The surface this nanobody covered on its target, a class I SAM-dependent methyltransferase from Gammaproteobacteria, was made of a few strands, the loops around them and the edge of a helix. It mixed aromatic and aliphatic side chains with exposed backbone and scattered charges.

Target sequence: PYNLLDVGSASGLTLECFANIGIDAWGIENNRHVHAQTPKKWLHRNLLGDVTKLPFEDQSFDVIYDTCLCYVPEDLIDAAIKELYRVTRI

Starting nanobody: QVQLVESGGGLVRPGGSLRLSCAASGSVSGFYDMGWYRQAPGKQRELVARIPSYDGLLYADSVKGRFTISRDNAKNAVYLQMNSLKPEDTAVYYCNAVSVRRGPRDYWGQGTQVTVSS

All binding outcomes here were predicted from computer models of the two proteins together, and neither structures nor outcomes were measured. Numbering runs sequentially along each chain, without an antibody scheme. Each variant was built on and compared with the best design so far, the reference, and changes are always in the binder.

With V100→T + R101→S, in CDR3, predicted binding was unchanged. Threonine kept valine's contact with target F56 and added a hydrogen bond to the backbone of target P55, while serine gave up arginine's salt bridge to target E57. Gain and loss may have cancelled, and the starting design remained the reference.

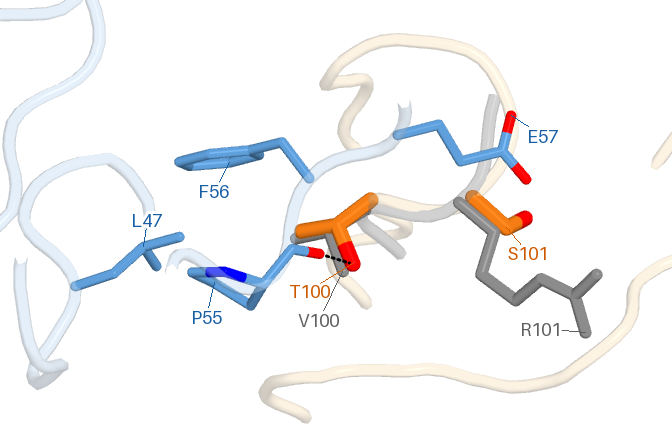
V100→T + R101→S beside target P55, F56 and E57, with old side chains gray, new ones orange and target residues blue. The close-ups each come from a single predicted structure, whose polar contacts are dashed; the text counts only contacts that most of the models share.

P52→D, in CDR2, improved predicted binding. The proline had made no lasting contact, whereas aspartate formed a salt bridge with R32 on the target's helix. That charge pairing probably outweighed the side-chain contact lost between binder Y32 and target L48. This variant became the reference.

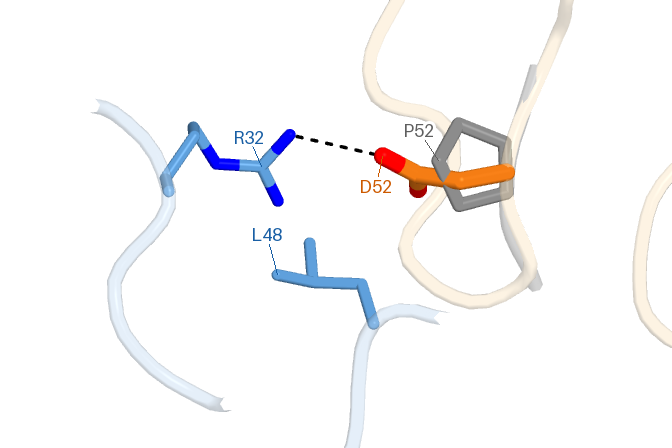
P52→D with target R32 and L48.

R50→K + D52→S + N96→D came out level by the score. Serine lost the bridge to target R32, but lysine exchanged arginine's packing against target L43 and H44 for hydrogen bonds to the backbone of L43 and N46. Position 96 stayed marginal, and binder E46 gained a salt bridge to target K40. The new polar contacts may have offset the loss, and the reference stood.

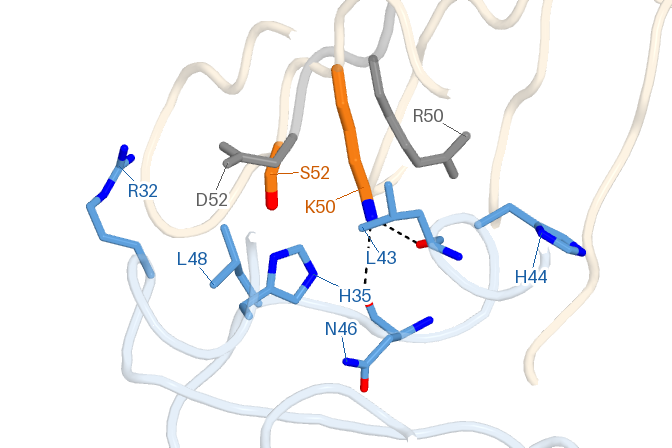
R50→K and D52→S with target R32, L43, H44 and N46.

Y54→M + P104→D + D106→I was expected to be a much weaker binder and was dropped. In the reference, Y54 lay against target L48 and G49, P104 against target W26 and F61, and D106 paired with target R45. The variant could not be placed reliably, so its contacts were unknown, though a charge among aromatic rings and the loss of an ion pair were both plausible costs.

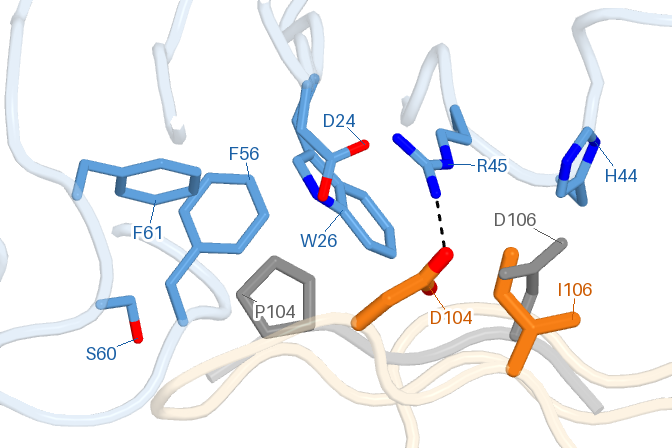
P104→D and D106→I with target W26, H44, R45 and F61.

N96→R, in CDR3, reduced predicted binding and was not kept. Arginine pressed against target H44, which asparagine had only grazed, but binder R50 and W108 lost that histidine and binder L47 lost target L43. The long side chain seemed to crowd out its neighbours.

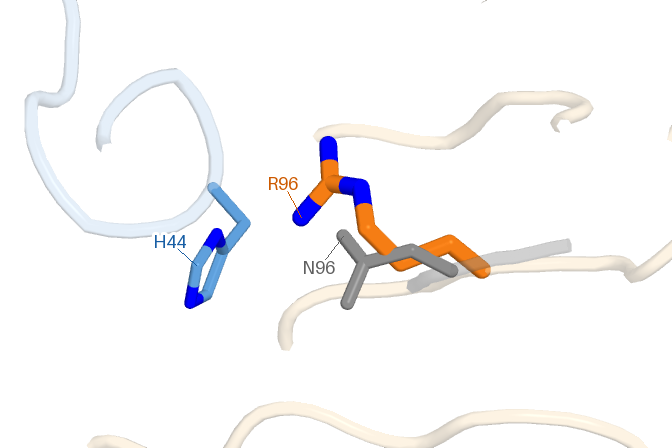
N96→R next to target H44.

L58→I, in CDR2, made no real difference to predicted binding. Both isomers rested against target L43, suggesting that the branch position mattered little there. Binder D106 lost its packing with target H44 at no evident cost, and the reference stayed.

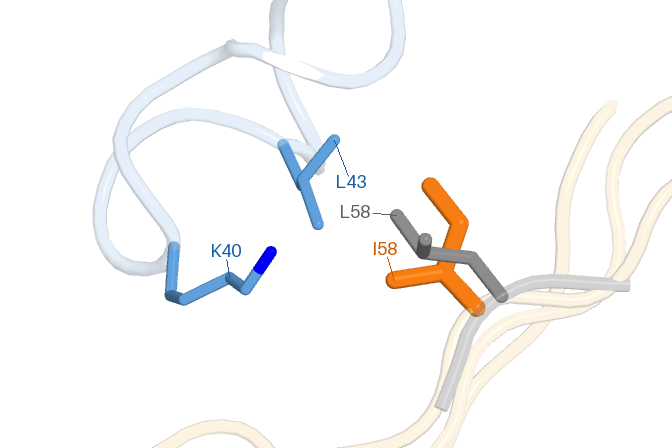
L58→I with target K40 and L43.

S53→T + Y54→I + V100→L was inferior by the score and was set aside. Leucine kept valine's contacts with target P55 and F56, and position 53 had hardly been engaged. Isoleucine, however, lost the tyrosine ring's hold on target L48 and G49, and the bridge from binder D52 to target R32 disappeared. These CDR2 losses were the likelier cause.

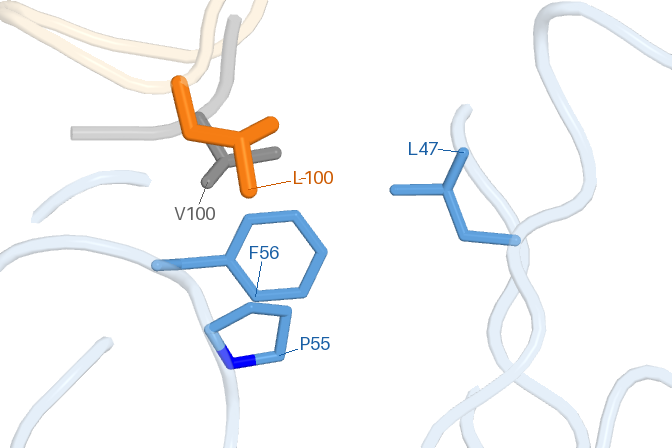
V100→L with target L47, P55 and F56.

For Y54→E + P104→L + D106→N, predicted binding was sharply reduced. No trustworthy complex emerged, so blame could not be divided. The changes removed the ring on target L48 and G49, the proline on target W26 and F61, and the charge facing target R45. None was carried forward.

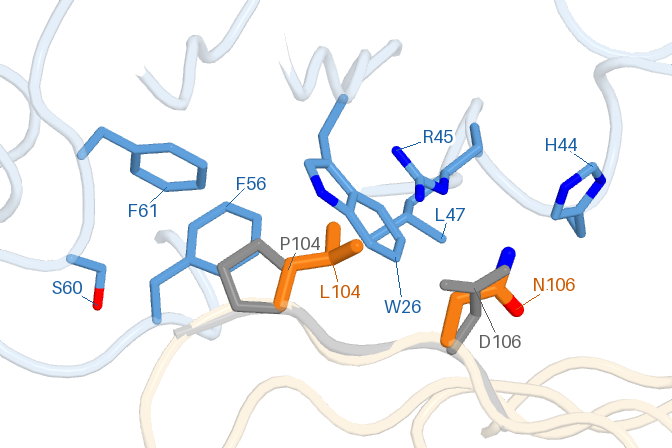
P104→L and D106→N near target W26, R45 and F61, with the variant laid onto the earlier design's pose.

S53→G + Y54→W + V100→T was expected to be a stronger binder. Tryptophan covered target L48 and G49, as tyrosine had, and extended to N30 and D50. Glycine made no contact but may have let CDR2 settle, since binder D52 now touched target L48. Threonine again bonded to the backbone of target P55, and binder R102 gained a backbone hydrogen bond to target E57. No change could be credited alone, and all three entered the reference.

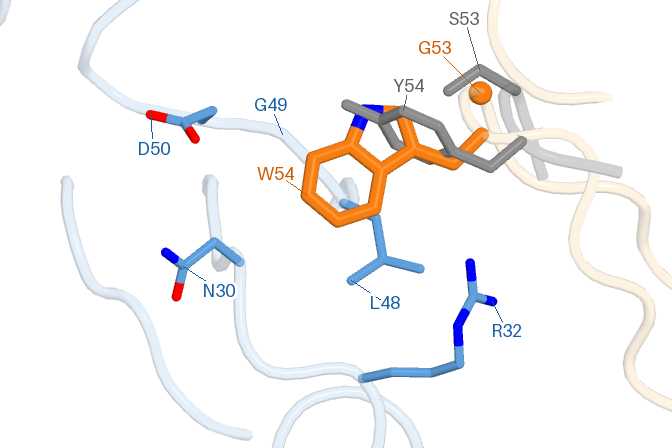
Y54→W and S53→G with target N30, L48, G49 and D50.

D52→V + T100→V lowered predicted binding and was discarded. V52 touched target H35 and L48 but could not pair with R32, a role that passed to binder D55. Binder W54 lost target N30, L48 and G49, and V100 lacked the hydroxyl for the bond to target P55. A rescued salt bridge apparently could not make up for the rest.

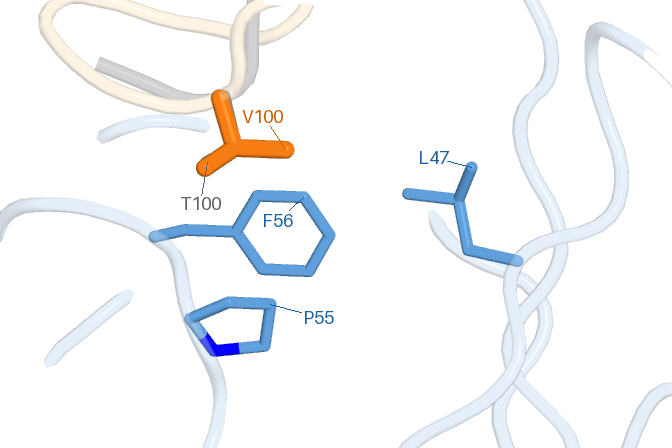
T100→V with target L47, P55 and F56.

T100→I + R105→V left predicted binding about where it was, and the reference held. Isoleucine lost the hydrogen bond but still lay against target P55 and F56, while position 105 only brushed target W26 with either side chain. The threonine's bond thus looked dispensable, which pointed toward position 52 as the main trouble in the previous variant.

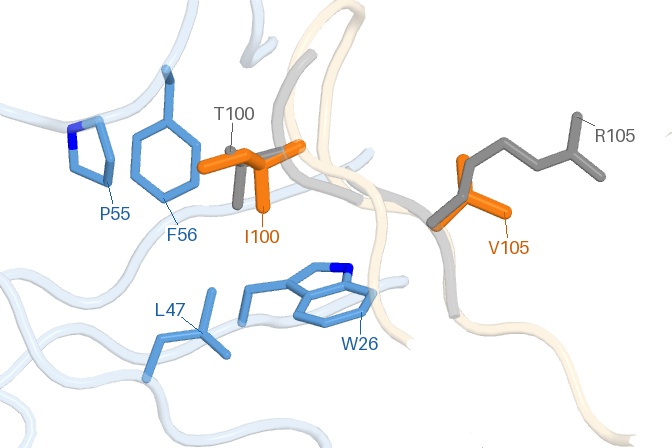
T100→I + R105→V with target W26, P55 and F56.

Y32→A + G56→E + R102→W proved far inferior by the score and was abandoned. Y32, in CDR1, had sat against target L47 and P55 and bonded to the backbone of L48, a span alanine could hardly match. G56 had lain just within reach of target R32, and R102 had bonded to target E57. Losing the tyrosine was a reasonable suspect, but no dependable model of the complex was obtained to show it.

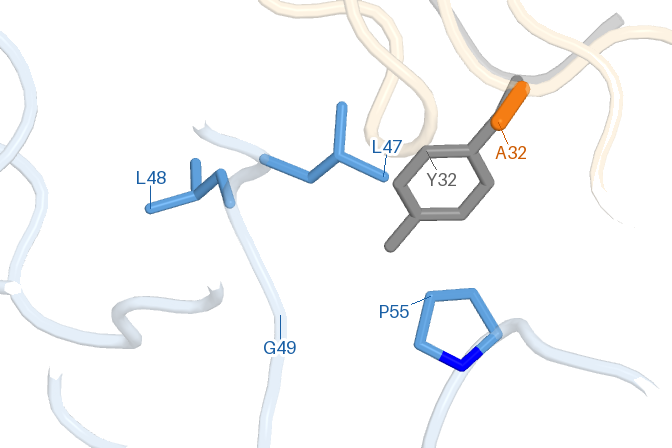
Y32→A with target L47, L48 and P55.

After R50→L + G103→P, predicted binding was improved. Leucine kept arginine's contact with target L43, a good hydrophobic match, but let go of H44. Proline had no stable contact of its own, yet neighbouring R102 now lay along target E57 and S60 and bonded to the backbone of D58, perhaps because CDR3 was stiffer. The effects were not separated, and both changes joined the reference.

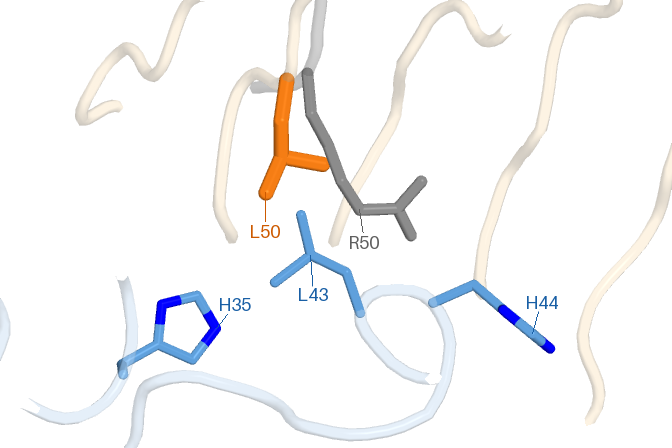
R50→L with target H35, L43 and H44.

D33→S + P104→L was predicted to bind much more weakly and was not retained. Position 33, in CDR1, was peripheral before and after. Leucine still met target W26, F56 and F61 but lost proline's contact with S60. Binder R102 also came away from target D58 and S60, and binder L50 from target L43. Proline may have shaped the loop in a way that hydrophobicity alone could not.

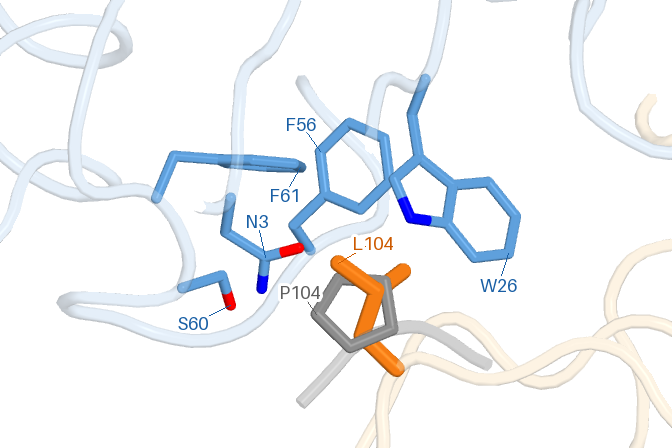
P104→L with target W26, F56, S60 and F61.

R102→P + P104→E greatly reduced predicted binding and was likewise left behind. It removed the arginine spanning target E57, D58 and S60, and put a carboxylate where proline had met target W26, F56 and F61. Both seemed poor chemical matches, though the binding mode was too uncertain to read new contacts.

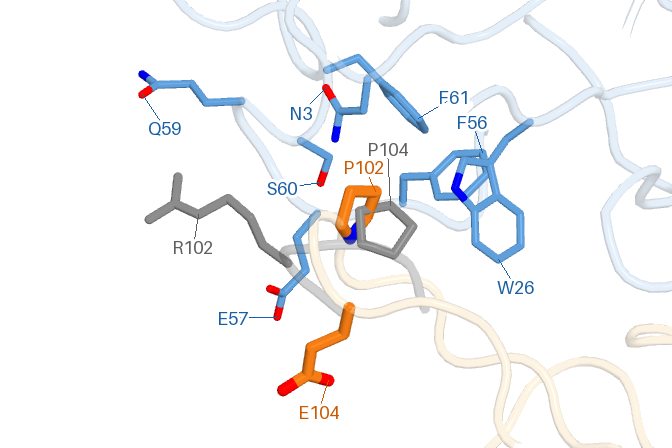
R102→P + P104→E near target W26, E57, S60 and F61, with the variant laid onto the earlier design's pose.

D52→Y + L58→F was far inferior by the score, leaving the reference in place. Tyrosine touched target L48 but lost the bridge to R32, and phenylalanine found no partner where leucine had met target A36. Binder W54 lost target N30 and L48, and binder L50 lost target L43, suggesting that the added bulk pushed CDR2 out of position.

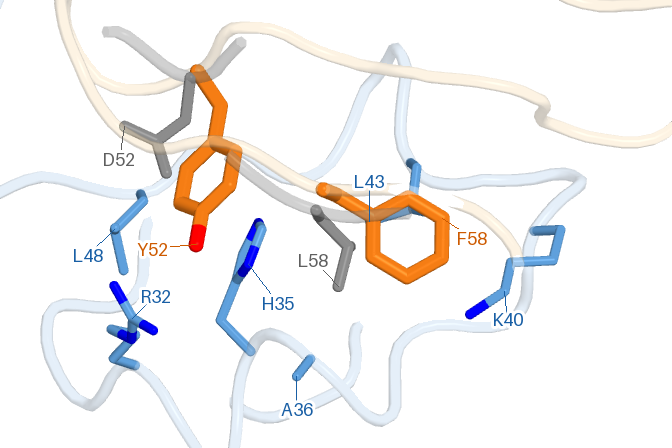
D52→Y + L58→F with target R32, A36, L43 and L48.

The best design overall carried R50→L + P52→D + S53→G + Y54→W + V100→T + G103→P. It was expected to be a much stronger binder than the start, and its interface was modelled with confidence.

Final nanobody: QVQLVESGGGLVRPGGSLRLSCAASGSVSGFYDMGWYRQAPGKQRELVALIDGWDGLLYADSVKGRFTISRDNAKNAVYLQMNSLKPEDTAVYYCNAVSTRRPPRDYWGQGTQVTVSS

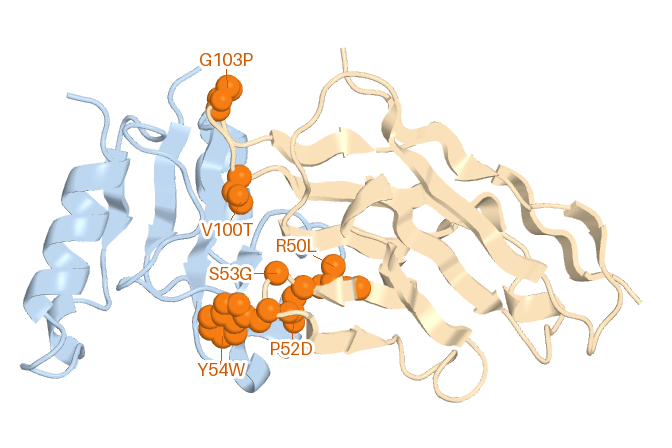
The whole final complex, with the target pale blue, the binder pale orange and side chains that differ from the start as orange spheres.

On this target, the predictions favored an aspartate at binder position 52 facing target R32, the only gain traced to a single change, and a large aromatic at 54 over target N30, L48 and G49. In CDR3 they favored proline at 104 against target W26, F56 and F61. Every variant replacing it fared much worse, although always with other changes present. Similarly mixed variants argued for keeping binder Y32 on target L47 and P55, binder R102 along target E57 to S60, and binder D106 opposite target R45.

Other binder positions were more forgiving. Position 100 accepted the β-branched valine, threonine or isoleucine against target P55 and F56, and leucine at 50 with proline at 103 was favored as a pair. The changes to avoid, by these predictions, were arginine at 96, where target H44 was already surrounded, hydrophobic replacements at 52, especially with added bulk at 58, and loss of the ring at 54.